Side-chain swaps in an antibody against ApaG

The target was the Co2+/Mg2+ efflux protein ApaG from Flavobacteriales: MVTRITSGIKISVETQYKGRFVSSDGPLWVFHYHVTITNQGDRAVKLLRRQWNIWDSGAAPTEVEGDGVIGLQPEMSPGESHSYQSGCHLRSGIGYMRGAYRMRDLVTGNFFEVAIPLFQLIAPQRMN

The starting antibody Fv, numbered sequentially along each chain, was: VH: QVQLQQPGSELVRPGASVKLSCKASGYSLFELSVHWVKQRPGQGLEWIGNIILVLDETNYNEKFKRKATLTVDTSSNTAYMELSSLTSEDSAVYFCTVTELYYWGQGTSVTVSS VL: DVVMTQTPLSLPVSLGDQASISCRSSQSLVKKNEKAKLHWYLQKPGQSPKLLIYKVSYRQSGVPDRFSGSGSGTDFTLKISRVEAEDLGVYFCSQSQKKPYTFGGGTKLEIK

A model of the two together, with the target as the first chain:
């Protein structure tokens, strides 16, 4: 598990390797990741956008950007958490992800960014 | 915001199968949990199941496990539910909805009639 | 399965009245550090359910502030402070915390 705090917003990420699967376009290495976002500040916030950078030793790097997470723009009062699960399909057993969330302070109206800590996506066989 | 588009109606014969579509825009269905819900008058709303491609996960309500098959085509950003061995009990409105049932399609009215 | 029980089944009102709808779950929906995944919808004839309140008390975008949600554990309430004609229809609660996801039986808000 990796963790980073930005402006009182704690981001924790856990990963799980799910296996290598055969698709019509060749093998895919499937990883799940679970994100927990905790508002440790004293003002309500709203997650607006996500930005991911994905490095894959078997493919060109990719960038994903868009509104919300898994179709949601969650609000979090002080002390509340929001968690979600998603996944990443790599063309190799080795990669990593990192990124940021764009947040809004619901009291001041200001925007700020929250870093997503880099986390590795490594299949157990590749850790030897 | 995600938008979901479903055909308005389907008329099918008993014993046949039907494949219902749910086209999404504004977000990729690769990452979303896509759910299907059945509504019959007087029976309320019933969750059929969901599919999450990025997690390689499909879950069915046990009641529908032998009735429904869920798939997603990422190239067209369209989710599908196939209903098999249709009977009059399958006549209903079927909704697709995403995430945790937050955003809903308009529903497809399926009529099973001889 | 988590059974969701709504009361009343029918709620006749005059325009401008306050309305209150109860939803009870057969199992506790407590979640550490997060609100329960208990949601409220309005469905008008011939339409899909429209999300009003998510996670107990968060108002969906575009929903008037006369709608409010509260509750915890097994007991949840939707309130409408001043009913308007556009609020008439069938209200559902749902839980998305435990599979299979389940819905209340509905409450028809109608003119008396």
């Amino acid at each position: 598990m990796v963790t980073r705090i930005t402006s009182g917003i704690k981001i924790s990420v856990e990963t799980q390797y799910k296996g290598r699967f055969v698709s019509s376009d060749g093998p895919l290495w499937v990883f799940h990741y679970h994100v927990t976002i905790t508002n440790q500040g004293d003002r309500a916030v709203k997650l607006l956008r996500r930005q991911w950078n994905i490095w894959d030793s078997g493919a060109a790097p990719t960038e994903v950007e868009g509104d919300g997470v898994i179709g949601l723009q969650p609000e979090m009062s002080p002390g509340e958490s929001h968690s979600y699960q998603s996944g990443c399909h790599l063309r190799s057993g080795i990669g990593y992800m990192r990124g940021a969330y764009r947040m809004r302070d619901l009291v001041t109206g200001n925007f700020f960014e929250v870093a997503i800590p880099l986390f590795q996506l490594i299949a157990p066989q590749r850790m030897n | 915001q995600v938008q979901l588009q479903q055909p308005g109606s389907e008329l099918v014969r008993p014993g046949a199968s039907v494949k219902l579509s749910c086209k999404a825009s504004g977000y990729s269905l690769f990452e979303l949990s896509v759910h299907w819900v059945k509504q019959r008058p007087g029976q309320g709303l019933e969750w059929i199941g969901n599919i999450i491609l990025v997690l390689d996960e499909t879950n069915y309500n046990e009641k529908f496990k032998r009735k429904a098959t869920l798939t997603v085509d990422t190239s067209s950003n369209t989710a599908y539910m196939e209903l098999s061995s249709l009977t009059s009990e399958d006549s209903a409105v079927y909704f697709c909805t995403v995430t945790e049932l937050y955003y809903w399609g308009q529903g497809t009215s399926v009529t099973v009639s001889s | 399965d988590v059974v969701m029980t709504q009361t009343p089944l029918s709620l006749p009102v005059s325009l401008g009245d306050q309305a209150s709808i109860s939803c009870r779950s057969s199992q506790s929906l407590v979640k550490k550090n997060e609100k329960a995944k208990l949601h409220w919808y309005l469905q008008k004839p011939g339409q899909s359910p429209k999300l009003l309140i998510y996670k107990v008390s968060y108002r969906q975008s575009g929903v008037p502030d006369r709608f409010s949600g509260s509750g915890s554990g097994t007991d949840f309430t939707l309130k409408i402070s001043r009913v308007e004609a556009e609020d008439l229809g069938v209200y559902f609660c749902s839980q998305s915390q435990k599979k299979p996801y389940t819905f209340g039986g509905g409450t028809k808000l109608e003119i008396k």

Every structure and every effect on binding described here came from computation rather than experiment.

The first variant put tyrosine in place of heavy-chain Val54, which lay against the target's Ser86 and Gly87 and formed a backbone hydrogen bond with its His89. The modelled interface deteriorated. Tyrosine reached Ile70 and still met Ser86, but the Gly87 contact and the His89 bond disappeared, and heavy-chain Tyr27 lost its hold on Ile70. The ring may have been too bulky to sit close to this target strand.

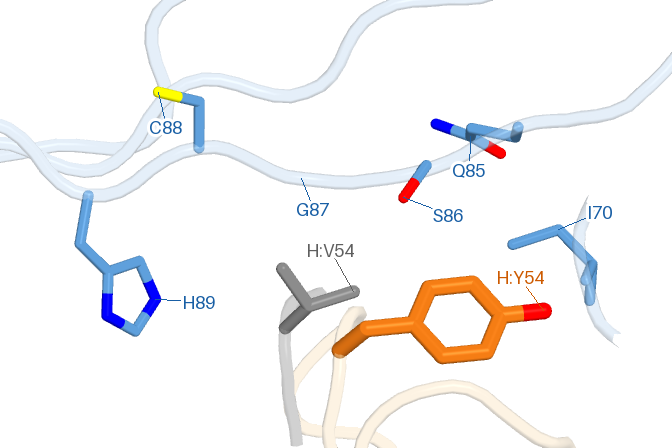
Tyrosine in place of heavy-chain Val54 near the target's Ile70, Ser86, Gly87 and His89, with the old side chain gray, the new one orange and target residues blue. The close-ups each come from a single predicted structure, whose polar contacts are dashed; the text follows the consensus of the predictions, so the two can differ.

Glutamine was then tried in place of the same heavy-chain Val54. Predicted binding was weaker. The glutamine hydrogen-bonded to the target's Ser86 and the backbone of Gly87, yet the His89 bond and the contacts of heavy-chain Tyr27 with Ile70 were again lost. The new polar bonds apparently did not repay those losses.

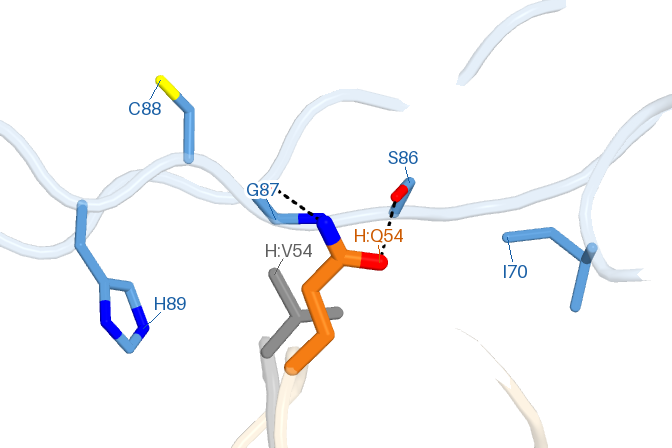
Glutamine in place of heavy-chain Val54, beside the target's Ser86, Gly87 and His89.

Isoleucine went in place of heavy-chain Thr99, which hydrogen-bonded to the backbone of the target's Ile70 and touched Leu72. Predicted binding was essentially unchanged, and the starting design remained the incumbent, the best so far. Isoleucine gave up the bond and rested against Gly71 and Leu72, while a few light-chain contacts lapsed. Nonpolar contact with this loop may have roughly offset the losses.

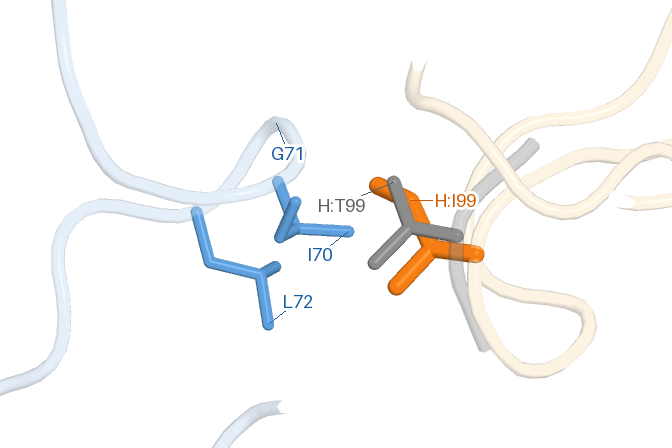
Isoleucine in place of heavy-chain Thr99, with the target's Ile70, Gly71 and Leu72.

Next came histidine in place of light-chain Tyr58, which leaned on the target's Glu75 and hydrogen-bonded to Glu80. The modelled interface improved, and this variant became the incumbent. Histidine kept both interactions, and a little contact was lost elsewhere, so the contacts alone did not explain the gain. A smaller, more polar ring able to take up positive charge may have suited the acidic surroundings.

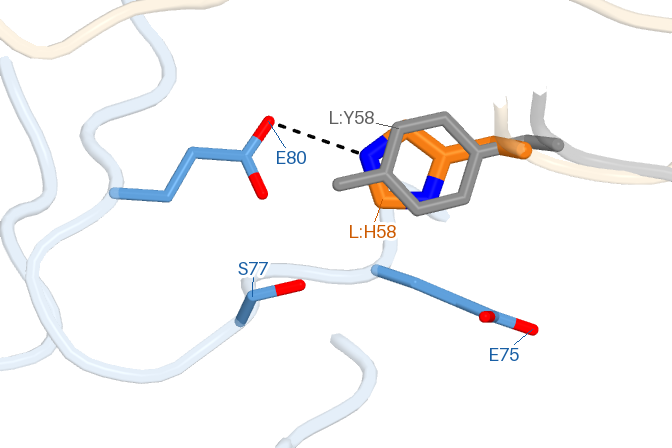
Histidine in place of light-chain Tyr58, near the target's Glu75 and Glu80.

One variant combined glutamate in place of heavy-chain Leu55, glycine in place of heavy-chain Asp56 and lysine in place of light-chain His58. Leu55 had nestled against the target's His32, Gln85 and Ser86, with a backbone hydrogen bond to His32. Asp56 had only grazed Phe21, and His58 had engaged Glu75 and Glu80. Predicted binding was much weaker, and the antibody could no longer be placed reliably on the target. Burying a charge where leucine had fitted could have been costly, though the swaps were not separated here.

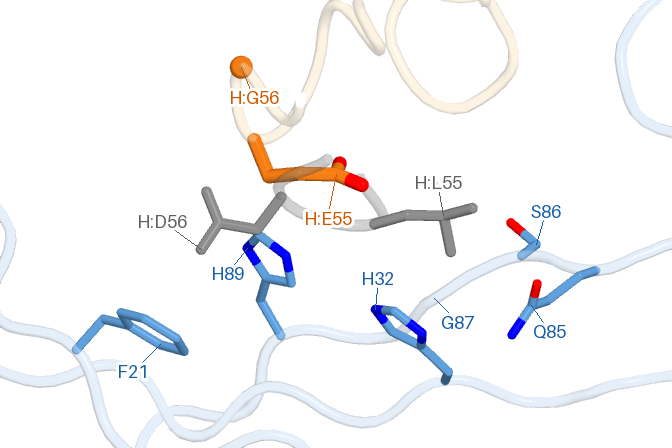
Glutamate and glycine in place of heavy-chain Leu55 and Asp56, laid onto the earlier design's pose near the target's Phe21, His32, Gln85 and Ser86.

Leucine was put in place of heavy-chain Asp56 alone, the residue that skimmed the target's Phe21. This swap was expected to enhance affinity and was carried forward. Leucine settled against both Phe21 and Val30. These nonpolar side chains offer a carboxylate little, so the gain probably came from covering them with a hydrophobic partner.

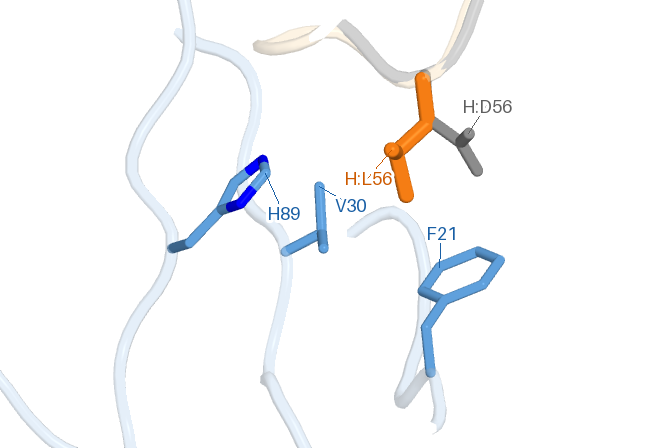
Leucine in place of heavy-chain Asp56, beside the target's Phe21 and Val30.

Another variant carried arginine in place of heavy-chain Val54, methionine in place of heavy-chain Leu55 and arginine in place of light-chain Tyr54. The heavy-chain pair had covered the target's His32 and Gln85 to Gly87 and bonded to His32 and His89, while the framework tyrosine had brushed Gln73 to Glu75. Predicted binding stayed about level, and the incumbent was kept. Heavy-chain Arg54 retained the His89 bond and added one to the Gly87 backbone, methionine reproduced leucine's contacts, and the light-chain arginine remained peripheral. Heavy-chain Leu53 gained a backbone bond to His89, but heavy-chain Tyr103 lost its bond to Gly71, so gains and losses may have cancelled.

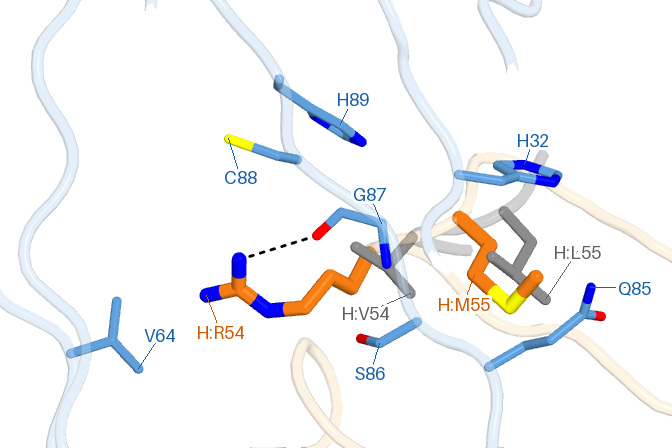
Arginine and methionine in place of heavy-chain Val54 and Leu55, with the target's His32 and Gln85 to His89.

Arginine in place of heavy-chain Val54, the neighbour of the target's Ser86, Gly87 and His89, was then tested by itself. The swap was predicted to diminish binding. Arginine preserved valine's contacts and added a hydrogen bond to the Gly87 backbone, so the contacts gave no clear reason. Confining a long, charged side chain may have cost more than the bond returned.

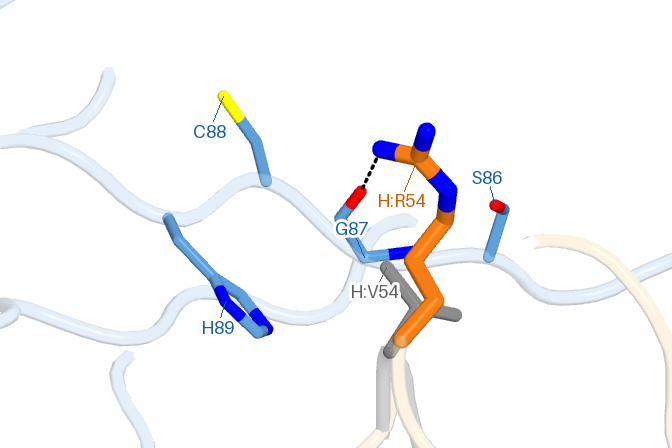
Arginine in place of heavy-chain Val54, along the target's Ser86 to His89.

Lysine was tried on its own in place of light-chain His58, the partner of the target's Glu75 and Glu80. Predicted binding was about the same, and histidine stayed. Lysine formed a salt bridge with Glu80 and a hydrogen bond to the Glu75 backbone, apparently a fair exchange for the ring's contacts. This suggested that the heavy-chain swaps were behind the earlier collapse of the variant with Glu55 and Gly56.

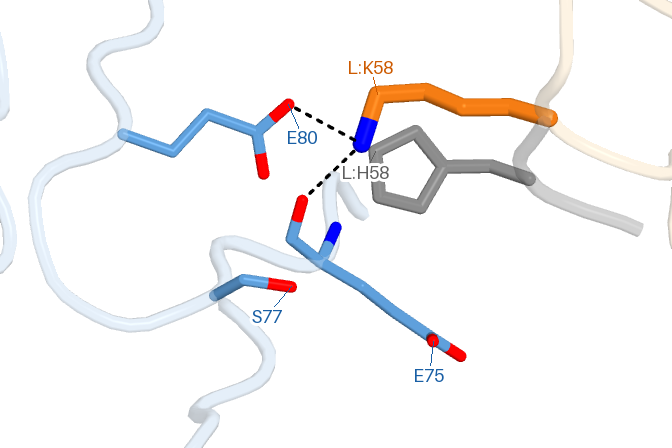
Lysine in place of light-chain His58, near the target's Glu75 and Glu80.

The next variant had arginine in place of heavy-chain Tyr27, isoleucine in place of heavy-chain Leu53 and threonine in place of light-chain Glu34. Tyr27 had hydrogen-bonded to the target's Arg50 and touched Gly71, Leu53 had been at the edge of His89, and Glu34 had lain along Ser81 and His82 while bonding to Ser83. Predicted binding was reduced. The new arginine bonded to the Asp67 backbone but brought its positive charge close to Arg50. Isoleucine changed little, and threonine touched only Ser81. Charge repulsion and the loss of the Ser83 bonds were both plausible causes.

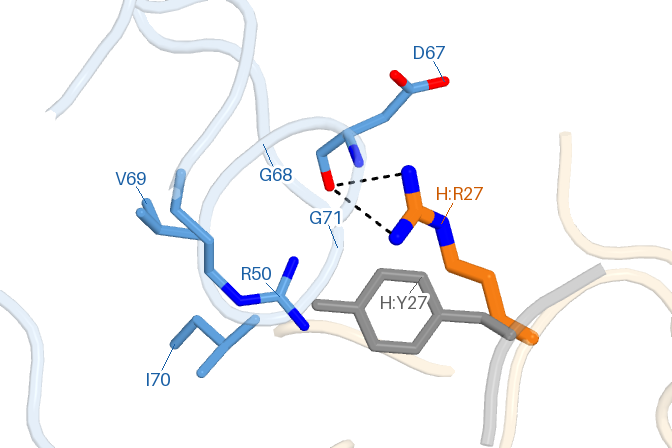
Arginine in place of heavy-chain Tyr27, with the target's Arg50, Asp67 and Gly71.

Isoleucine was placed where heavy-chain Leu55 had met the target's His32, Gln85 and Ser86. The change was expected to reduce affinity. The backbone bond and the contacts with His32 and Ser86 survived, but contact with Gln85 did not. Because isoleucine branches nearer the backbone, shape seemed to matter here as well as hydrophobicity.

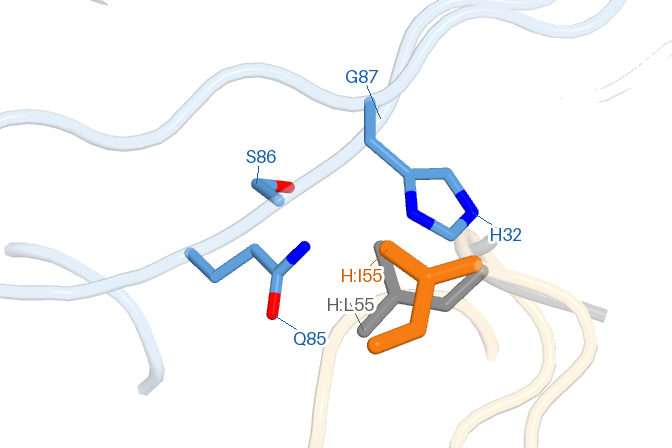
Isoleucine in place of heavy-chain Leu55, beside the target's His32, Gln85 and Ser86.

Proline went in place of heavy-chain Val54, which still lay on the target's Ser86 and Gly87 and bonded to His89. The modelled interface deteriorated. Proline kept the backbone bond but drew away from Ser86 and Gly87, and new hydrogen bonds from heavy-chain Tyr27 did not appear to compensate. The His89 bond alone was evidently not enough at this position.

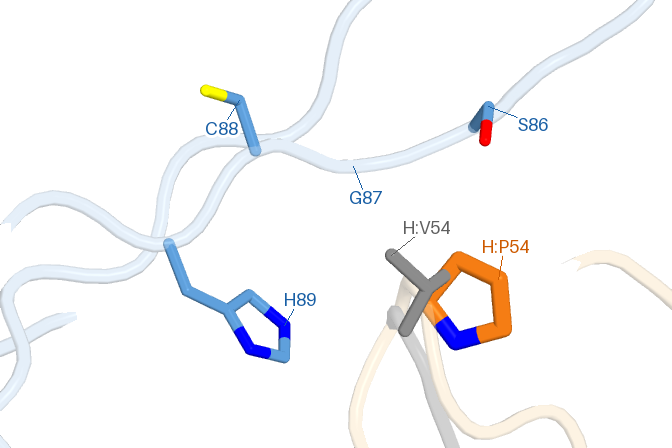
Proline in place of heavy-chain Val54, with the target's Ser86, Gly87 and His89.

Aspartate in place of heavy-chain Leu55 came together with glycine in place of heavy-chain Leu56 and asparagine in place of light-chain His58. The leucines had covered the target's His32, Gln85, Ser86, Phe21 and Val30, and the histidine had engaged Glu75 and Glu80. Predicted binding fell sharply. The antibody shifted on the target, and heavy-chain Val54 lost its His89 bond. Aspartate found a salt bridge with Lys18, glycine made no lasting contact, and asparagine bonded only to the Glu75 backbone. Removing both leucines probably released an anchor, although no single swap could be blamed.

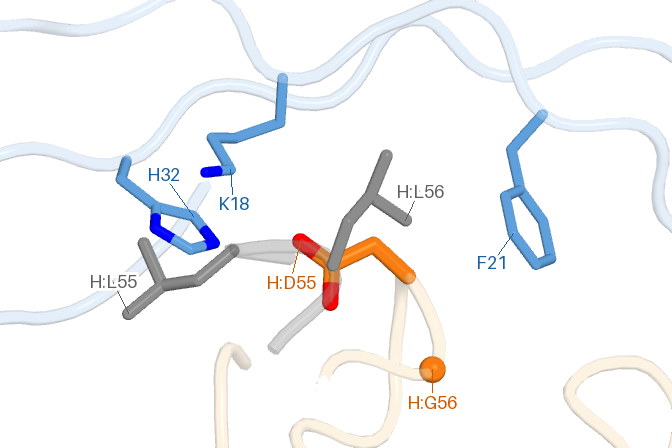
Aspartate and glycine in place of heavy-chain Leu55 and Leu56, with the old binder laid onto the new pose near the target's Lys18, Phe21 and His32.

Arginine was tried in place of heavy-chain Tyr102, whose ring rested on the target's Leu72. Predicted binding was weaker. Arginine still touched Leu72, but heavy-chain Thr99 and Tyr103 lost their hydrogen bonds to the backbone of Ile70 and Gly71. A charge beside this nonpolar loop may have been unfavorable.

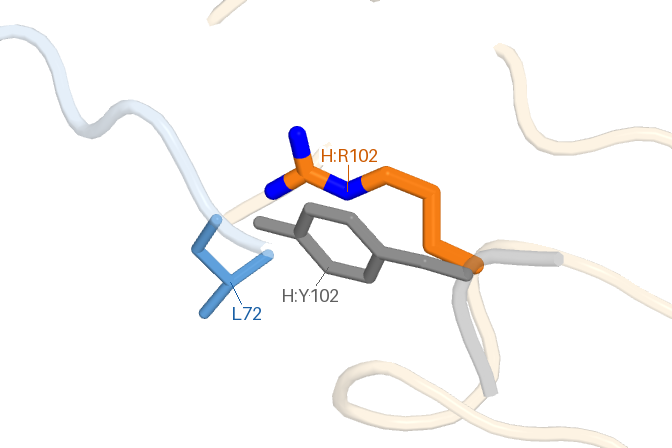
Arginine in place of heavy-chain Tyr102, next to the target's Leu72.

A further variant joined threonine in place of heavy-chain Ser33 with arginine and methionine in place of heavy-chain Val54 and Leu55. Ser33 had made no steady contact, while the other two had spanned the target's His32, Gln85 to Gly87, and His89. The combination was predicted to boost binding and became the incumbent. Threonine just reached Ile70, arginine bonded to the Gly87 backbone and kept the His89 bond, and methionine held leucine's contacts. Elsewhere in the heavy chain, Tyr27 gained a bond to the Asp67 backbone, Leu53 gained one to His89, and Glu57 met His32. Since arginine alone had been unfavorable, the benefit seemed to depend on its companions, neither of which was tested singly.

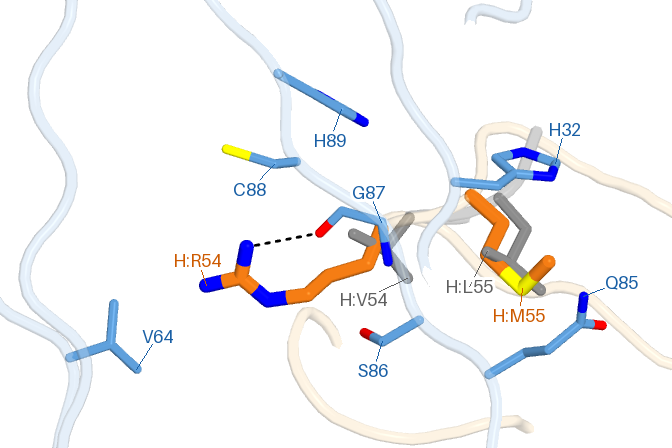
Arginine and methionine in place of heavy-chain Val54 and Leu55, near the target's His32, Gln85, Ser86, Gly87 and His89.

Isoleucine then went in place of heavy-chain Tyr102, still in contact with the target's Leu72. Predicted binding was roughly unchanged, and tyrosine was retained. Isoleucine made no steady contact, heavy-chain Tyr103 lost its Gly71 bond, and light-chain Tyr54 left Leu72. The contacts did not explain this tolerance, but it hinted that the earlier arginine's charge had mattered more than the missing ring.

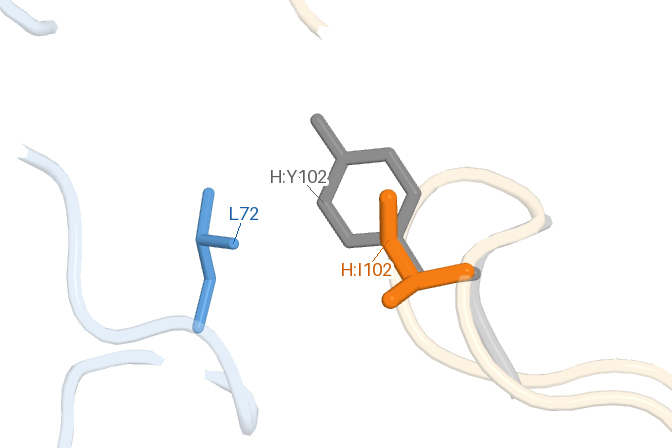
Isoleucine in place of heavy-chain Tyr102, shown with the target's Leu72.

Glutamate in place of heavy-chain Leu53 was combined with histidine in place of light-chain Tyr54 and leucine in place of light-chain Ser61. Leu53 had made a backbone bond with the target's His89, Tyr54 had touched Leu72 and bonded to the Glu75 backbone, and Ser61 had made no steady contact. Predicted binding was reduced. Glutamate kept the backbone bond, but neither new light-chain residue engaged the target. Light-chain His58 also lost its Glu80 bond, and heavy-chain Tyr103 its Gly71 bond. A looser grip around the Gly71 to Glu75 loop was a likely cause, though the swaps were not isolated.

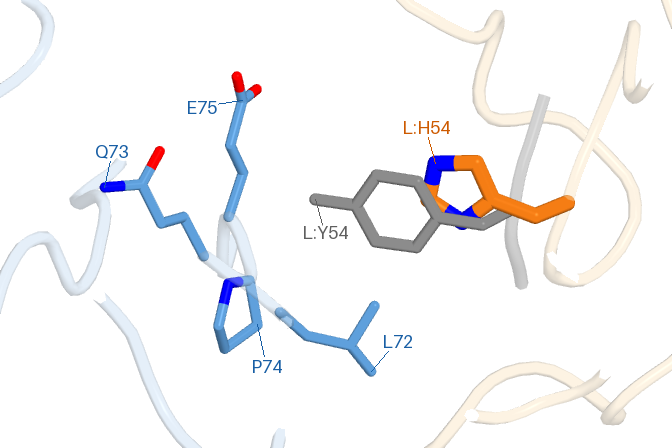
Histidine in place of light-chain Tyr54, beside the target's Leu72 to Glu75.

The best design overall carried heavy-chain Thr33, Arg54, Met55 and Leu56 with light-chain His58. Its predicted binding was far stronger than the starting design's, and its interface was modelled with confidence. Its sequence was: VH: QVQLQQPGSELVRPGASVKLSCKASGYSLFELTVHWVKQRPGQGLEWIGNIILRMLETNYNEKFKRKATLTVDTSSNTAYMELSSLTSEDSAVYFCTVTELYYWGQGTSVTVSS VL: DVVMTQTPLSLPVSLGDQASISCRSSQSLVKKNEKAKLHWYLQKPGQSPKLLIYKVSHRQSGVPDRFSGSGSGTDFTLKISRVEAEDLGVYFCSQSQKKPYTFGGGTKLEIK

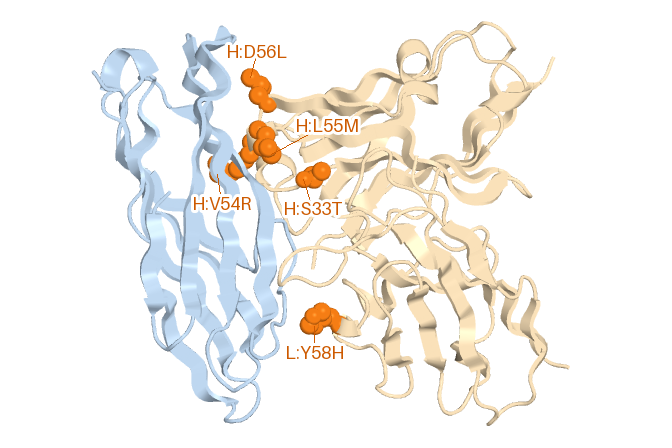
The whole final complex, with the target pale blue, the binder pale orange and the side chains that differ from the start as orange spheres.

Against this target, the predictions favored a heavy-chain CDR2 held close to the strands, with backbone bonds to the target's His32 and His89. Heavy-chain position 56 did best with leucine covering Phe21 and Val30. Position 55 suited leucine or, in combination, methionine, both of which reached His32, Gln85 and Ser86. Position 54 preferred valine to every single swap tried, and accepted arginine only alongside Met55 and a further change. At light-chain position 58, the target's Glu75 and Glu80 favored histidine or lysine.

The predictions also supported keeping heavy-chain Tyr27 and Glu31 by the target's Arg50, light-chain Glu34 by Ser83 and light-chain Tyr54 by Leu72 and Glu75, although none was changed alone. Heavy-chain positions 99 and 102, by the Ile70 to Leu72 loop, each tolerated isoleucine. The changes to avoid were isoleucine at heavy-chain 55, an acidic residue there paired with glycine at 56, arginine at heavy-chain 102 and, probably, positive charge facing Arg50. Added hydrogen bonds or salt bridges did not by themselves ensure stronger predicted binding.